The starting design is a 64-residue minibinder that, as modelled, has no well-defined way of sitting on its target, a short chain dehydrogenase from Saliniramus fredricksonii.

Target sequence: MAEFAGRAGGIDAVFAKAGMGLSAPGTDAGDPEEWERMVRVNVLGVLWTVKAAMPHLKQRVGHLLLTGSAAGRRHIPGSVYGASKWFVHGYGGNLSEEMKLFGGRCTIIAPGMVDTPFFDEPKPDKLKPEDVARAALFALDSDPRCGVNEIFLMPTQ

Starting design: MPRANRALKLLSEDELEDLEDDDDDDLILLGFRRLVRGPWRFYPFRFEDDDDNYVFVFKRKPRR

Folding the sequences together gives this model.
């Protein structure tokens, strides 16, 4: 990251896009090796990205964006994945307070997922890539005086 | 953790096209490719030792 920032004359925003799901819900059916990989991606990956980005964001009074989830705002049976997103929502809120000290911002983009139990069929409609990207761009384009802390998106159906 | 300074690789256009077939976080990347305009330059990176971690870097374009 430092090499790019030097060549580009700084970094104005960083979106820490890390996300890995799990193949099976619940403690009984879950695979501990898959859990370890998911924690590495969804939790440690966020920490490492923010650690690398923060000096550059401080320098530019920049904007950090994180990928949350509806699963990080609710308790969903069997959602070990959801616990990793609870981490992101907690850390992102704390980052907003930390970055305020230099005038920077942190926004959580939280797309909804189908949160059906095993035995229910999920709804077929999902958010499209454009829906999530448009939300992130809205936050990026907001006046610096406005802290857009979280954007929560759900499919209507 | 000795990997705190992991190397980032900027994704090429060919690598971006290959990612269209993935079913998770790559959808957000595609959304940015389609929508990023106006004052923003967009640079998608990936950690060289982890295919699941992406970092999207934005730089504001200078105004004339």
């Amino acid at each position: 990251m430092a090499e790019f920032a030097g060549r580009a004359g700084g970094i104005d925003a960083v979106f820490a896009k890390a996300g890995m799901g799990l193949s099976a819900p619940g403690t009984d059916a879950g695979d501990p090796e898959e859990w370890e990989r998911m924690v590495r991606v969804n939790v440690l990956g966020v920490l490492w990205t923010v650690k690398a980005a923060m000096p550059h964001l401080k320098q530019r009074v920049g904007h950090l964006l994180l990928t949350g989830s509806a699963a990080g705002r609710r308790h969903i049976p069997g959602s070990v994945y959801g616990a990793s997103k609870w981490f992101v929502h907690g850390y992102g809120g704390n980052l907003s307070e930390e970055m305020k000290l230099f005038g920077g911002r942190c926004t959580i983009i939280a797309p909804g997922m189908v949160d059906t139990p095993f035995f229910d069929e999920p709804k077929p409609d999902k958010l499209k890539p454009e829906d999530v990207a448009r939300a992130a761009l809205f936050a990026l384009d907001s006046d610096p005086r406005c802290g857009v802390n979280e954007i929560f998106l759900m499919p209507t159906q | 953790m000795p990997r705190a300074n992991r190397a980032l690789k900027l994704l090429s256009e060919d690598e971006l096209e290959d990612l269209e077939d993935d079913d998770d976080d790559d959808l957000i990347l595609l959304g940015f490719r389609r929508l990023v305009r106006g004052p923003w330059r967009f640079y998608p990176f990936r950690f060289e030792d982890d295919d699941d971690n992406y970092v999207f870097v934005f730089k504001r374009k200078p105004r004339r």

Every statement about binding here comes from a predicted interface, so structures and outcomes alike are computed, not measured. Each candidate is made from, and compared with, the best design so far, which I call the baseline.

With D21P/D50E, two mutations in binder loops, predicted affinity is higher, and the pair becomes the baseline. The binder now has a defined pose, in which its Glu50 forms a salt bridge with target Arg40 and its Pro21 makes no consistent contact. The longer acid may reach the arginine more easily, and proline may stiffen its loop, but their contributions cannot be separated.

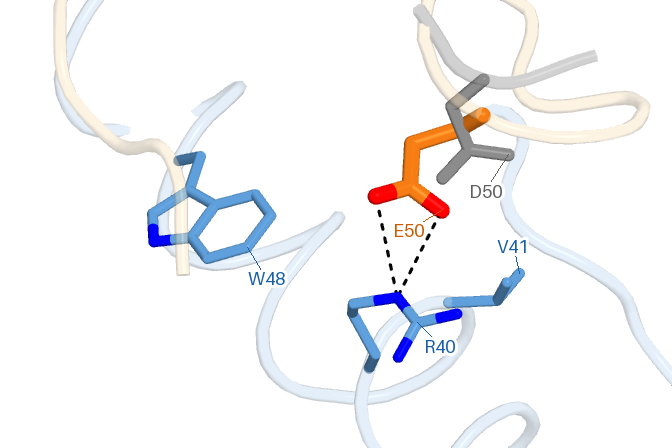
D50E is shown with target Arg40, Val41 and Trp48, the old side chain in gray, the new one in orange and the target residues in blue. Here and below, any dashes link polar atoms that lie close in one sampled model; some don't hold up in repeat predictions, and the text doesn't count them.

L8R, in the binder's first strand, is predicted to impair binding and is dropped. Leu8 lies against target Met1, whereas the arginine variant cannot be placed reliably. A charged group is probably a poor substitute in this nonpolar contact.

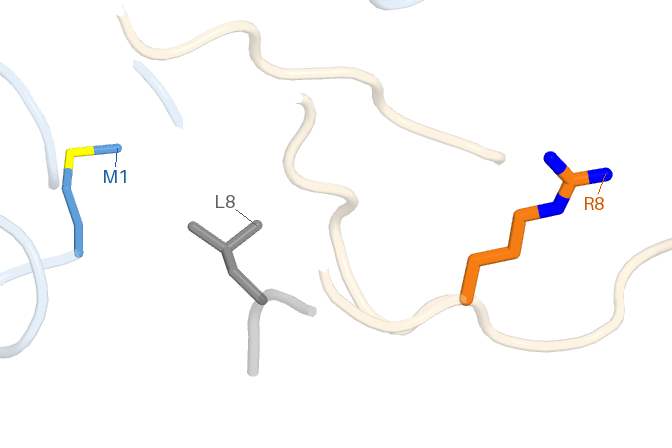
L8R is overlaid on the baseline pose, beside target Met1.

The loop mutation R6W leaves computed binding about the same, so the binder keeps Arg6. Both side chains rest against target Trp48, and an indole apparently offers no advantage over arginine's long stem and flat guanidinium.

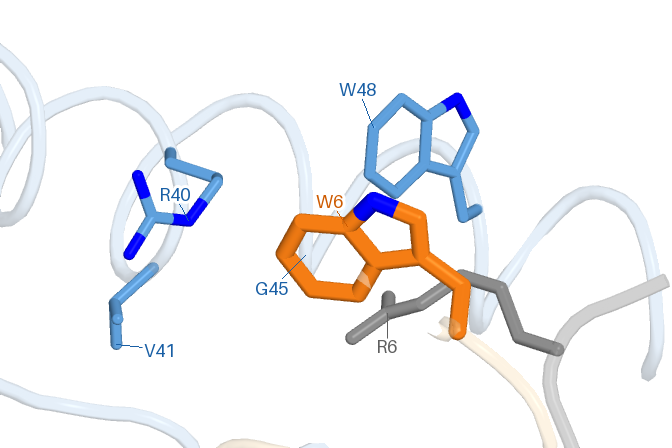
R6W is shown with target Arg40, Val41, Gly45 and Trp48.

F32L, in the binder's second helix, scores about level with the baseline and is not adopted. Phe32 touches target Phe15, Ala133, Ala136 and Leu137, while leucine reaches just Phe15 and Ala133. A smaller hydrophobe seems sufficient for this patch.

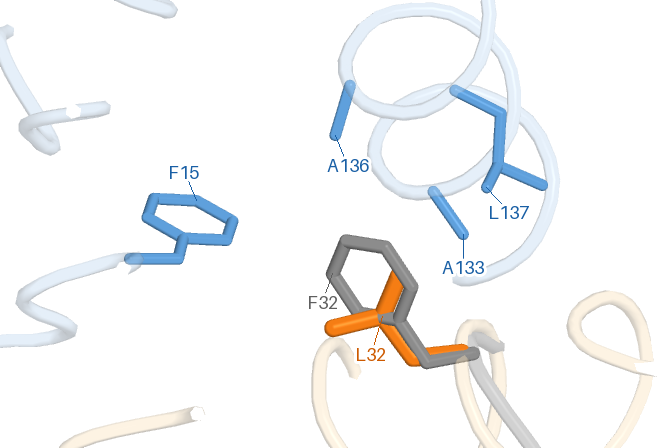
F32L is shown with target Phe15, Ala133, Ala136 and Leu137.

For D25A, in the same helix, the predicted effect is roughly neutral, and Asp25 stays. The aspartate makes a salt bridge with target Lys17 and a hydrogen bond to the backbone of Gly19; alanine only grazes Ala18 and Gly19. The bridge from binder Glu50 to target Arg40 also disappears. These polar contacts may barely repay the cost of shedding water.

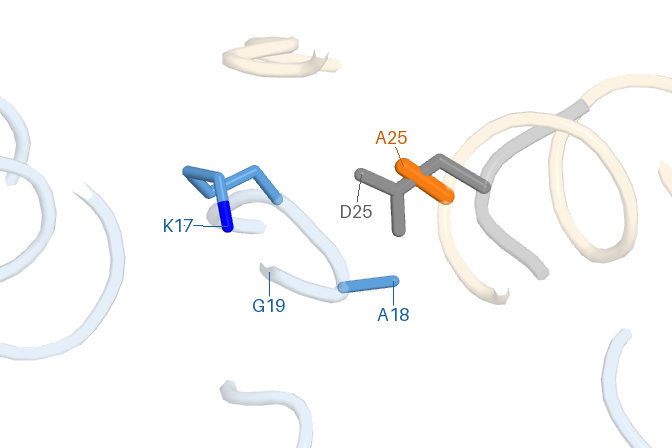
D25A is shown with target Lys17, Ala18 and Gly19.

Computed binding goes down with V55Q, in the binder's third strand, and the baseline stands. Valine sits against target Thr49, but with glutamine the pose becomes uncertain. Valine is compact, nonpolar and well suited to a strand, so a longer polar side chain could disturb both the packing and the strand itself.

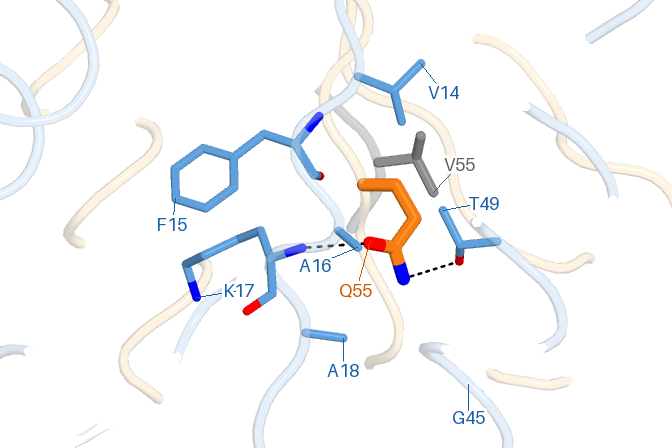
V55Q is shown with target Val14 through Ala18, Gly45 and Thr49.

K59E, further along that strand, is predicted to improve binding and is carried forward. Lysine touches target Ala8 and pairs with Asp12, but it also lies near the target's positively charged Arg60. Glutamate instead pairs with target Arg7 and rests on Gly10, so an acid plausibly suits the nearby arginines better. Elsewhere, binder Leu8 gains a backbone hydrogen bond with target Glu3 and a contact with target Phe4, which binder Tyr43 no longer touches.

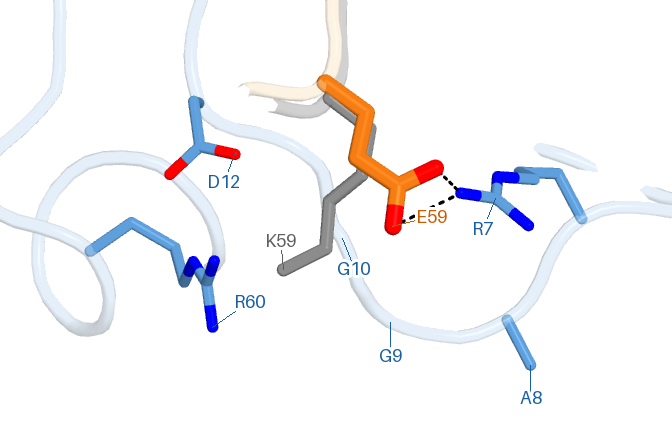
K59E is shown with target Arg7 through Gly10, Asp12 and Arg60.

The candidate I28A/F56Q scores below the baseline and is set aside. In the binder's second helix, Ile28 contacts target Lys17, Pro129 and Val132, whereas alanine contacts Phe15 and Val132. In its third strand, Gln56 keeps the backbone hydrogen bond with target Phe15 but loses the ring's packing against Phe15 and Lys17. Other contacts shift too, with binder Asp26 replacing Asp25 as the salt bridge partner of target Lys17. Lost hydrophobic packing is a likely cause, though neither mutation can be blamed alone.

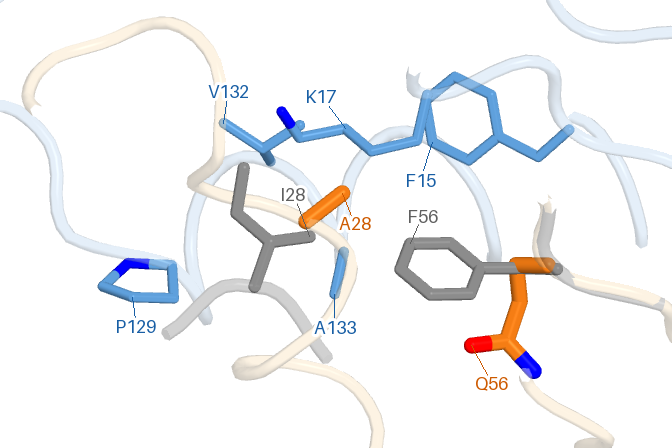
I28A/F56Q is shown with target Phe15, Lys17, Pro129, Val132 and Ala133.

Predicted affinity is far lower with F58E, which is discarded. Phe58, in the binder's third strand, makes backbone hydrogen bonds with target Asp12 and Ala13 and nestles against Ala13 and Leu140. With glutamate, no dependable pose emerges. Burying a carboxylate against those nonpolar residues would be costly and could undo the strand pairing as well.

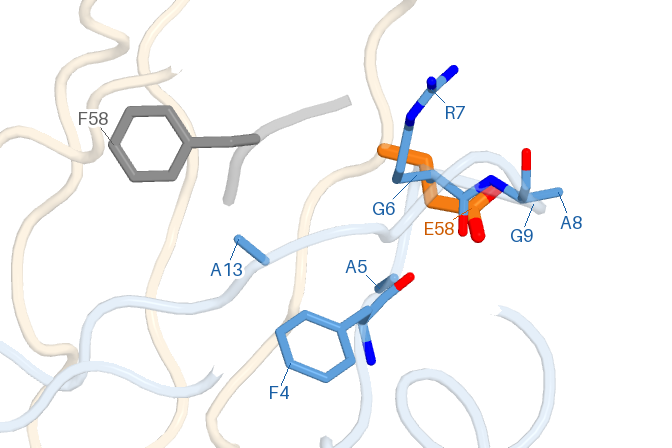
F58E is overlaid on the baseline pose, with target Phe4 through Gly9 and Ala13.

R3Y, in the binder's N-terminal loop, has a negative predicted effect, so Arg3 remains. The arginine's backbone hydrogen bond with target Met1 gives way to tyrosine packing against target Trp48. Binder Leu8, Asn53 and Glu59 also lose contacts with target Glu3, Val41 and Gly10, respectively. The new aromatic contact seems not to cover those losses.

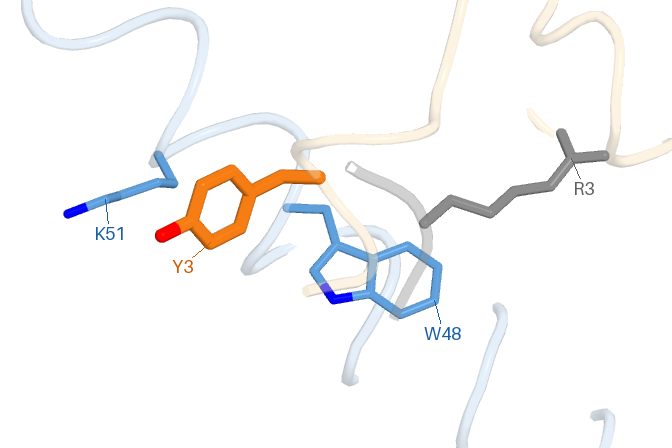
R3Y is shown with target Trp48 and Lys51, the earlier binder overlaid on the new pose.

With D24E, in the binder's second helix, computed binding goes up, giving a new baseline. Aspartate has no lasting contact here, but glutamate reaches target Val114 and Thr116, and binder Leu27 picks up target Pro117. Since the charge is unchanged, the extra methylene's reach is the likely explanation.

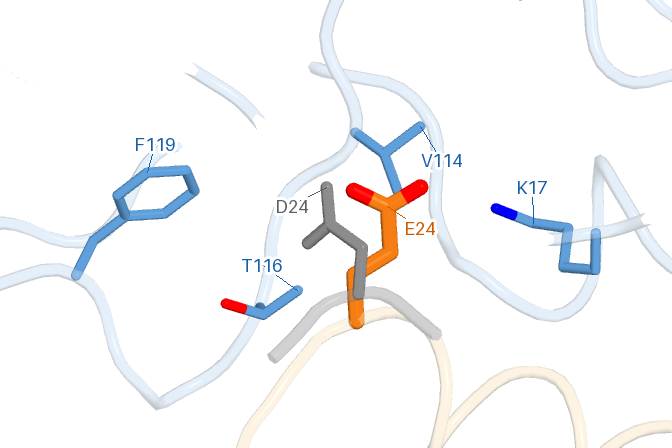
D24E is shown with target Lys17, Val114, Thr116 and Phe119.

One helical turn away, L27R scores far below the baseline and is not kept. Leucine lies across target Thr116, Pro117, Phe118 and Pro129, of which arginine retains only Pro129. Binder Glu24 also leaves target Val114 and Thr116 and ends up near the like-charged target Asp125. This largely nonpolar surface appears to accommodate a long, charged side chain poorly.

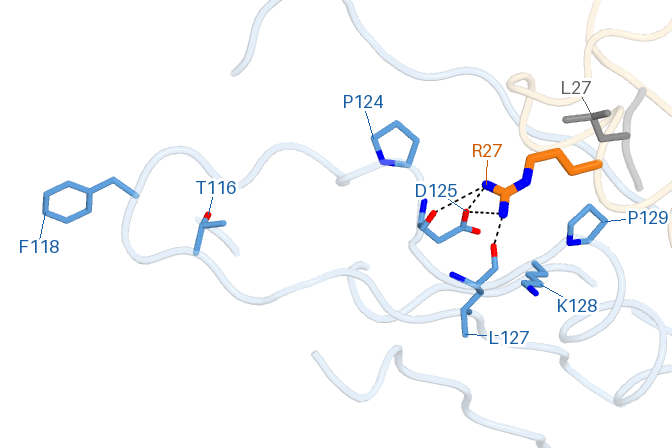
L27R is shown with target residues including Thr116, Phe118, Asp125 and Pro129.

F56H is predicted to impair binding greatly, so the binder keeps Phe56. Histidine preserves the backbone hydrogen bond with target Phe15 and the contact with Lys17, but loses the packing against Phe15, just as glutamine does. Binder Glu24 and Leu27 also let go of target Val114 and Phe118, respectively. This suggests that the position needs a hydrophobic side chain in addition to its backbone pairing.

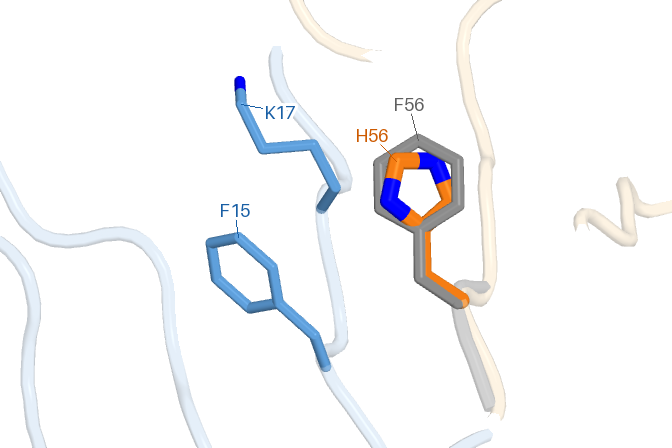
F56H is shown with target Phe15 and Lys17.

The predicted effect of N53V, in the loop before the binder's third strand, is positive, and it joins the baseline. Asparagine only brushes target Ala18, whereas valine settles against Ala18, Val41 and Gly45, a nonpolar patch that probably favors a small hydrophobe. Binder Asp49 gains a backbone hydrogen bond to target Arg40, and binder Glu50 now touches target Val41. These gains apparently outweigh bringing binder Arg6 close to the positive charge of target Arg40.

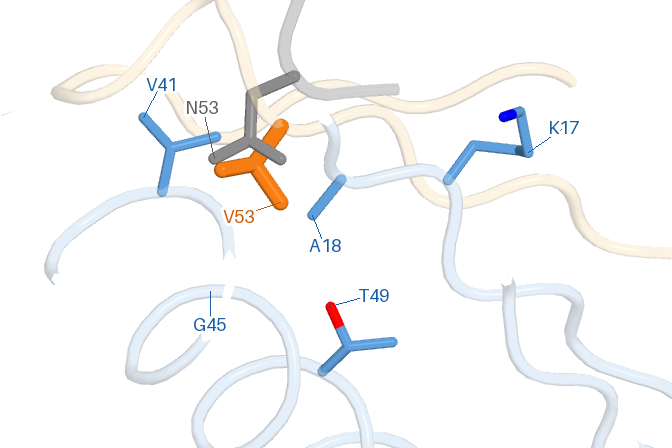
N53V is shown with target Lys17, Ala18, Val41, Gly45 and Thr49.

L27R/P39R sends computed binding sharply down, and neither mutation is retained. In the baseline, Leu27 contacts target Thr116 and Pro129, while the binder's loop residue Pro39 has no regular partner. The double mutant has no clear placement. Because L27R is damaging alone, it is the likelier cause, and the effect of P39R remains unknown.

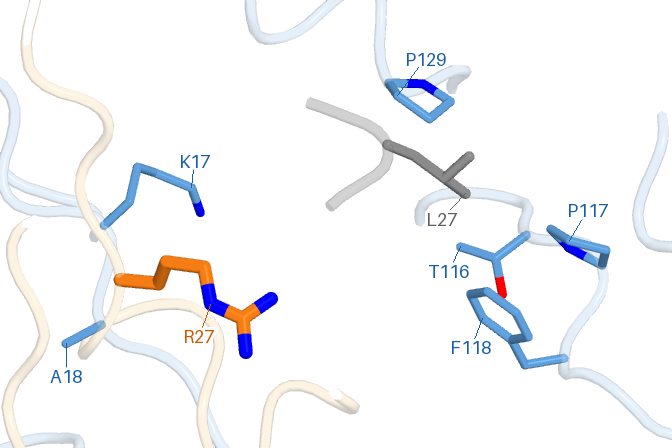
L27R is overlaid on the baseline pose, with target Lys17, Ala18, Thr116 through Phe118 and Pro129.

For F45Y, in the binder's second strand, predicted affinity is lower, and Phe45 stays. Both rings lie against target Phe4, and tyrosine adds a hydrogen bond to that residue's backbone, while binder Asp49 loses its bond to target Arg40. This exchange does not clearly explain the result.

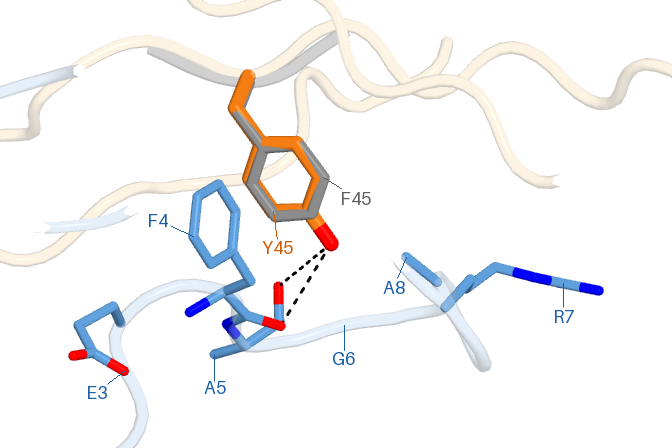
F45Y is shown with target Glu3 through Ala8, including Phe4.

The best design overall is therefore D21P/D24E/D50E/N53V/K59E. Its predicted affinity is far higher than that of the starting design, and its interface is modelled with confidence.

Final design: MPRANRALKLLSEDELEDLEPDDEDDLILLGFRRLVRGPWRFYPFRFEDEDDVYVFVFERKPRR

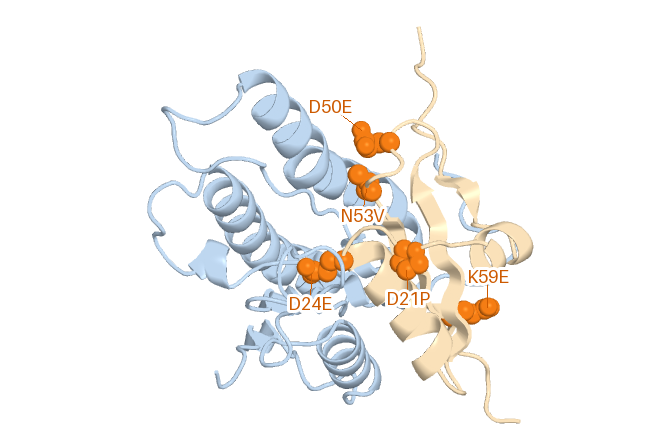
The whole final complex has the target in pale blue, the binder in pale orange and the side chains that differ from the start as orange spheres.

The predictions favor a binder whose third strand pairs, backbone to backbone, with target Asp12 through Lys17 and carries hydrophobic side chains. Binder Val55 meets target Phe4 and Thr49, binder Phe56 meets target Phe15 and Lys17, and binder Phe58 meets target Ala13 and Leu140. In the binder's second helix, they favor Leu27 against target Thr116 and Pro129, with Ile28 alongside and either phenylalanine or leucine at position 32.

Around this core, the models prefer a small hydrophobe at binder position 53 and glutamates at binder positions 24 and 59, the former reaching target Val114 and Thr116, the latter ending up against target Gly9 and Gly10. Binder Glu50 pairs with target Arg40, though its own contribution is unresolved. The main changes to avoid are polar or charged replacements at binder positions 8, 27, 55, 56 and 58, along with tyrosine at 3 or 45, where a new contact comes with losses elsewhere and lower predicted affinity.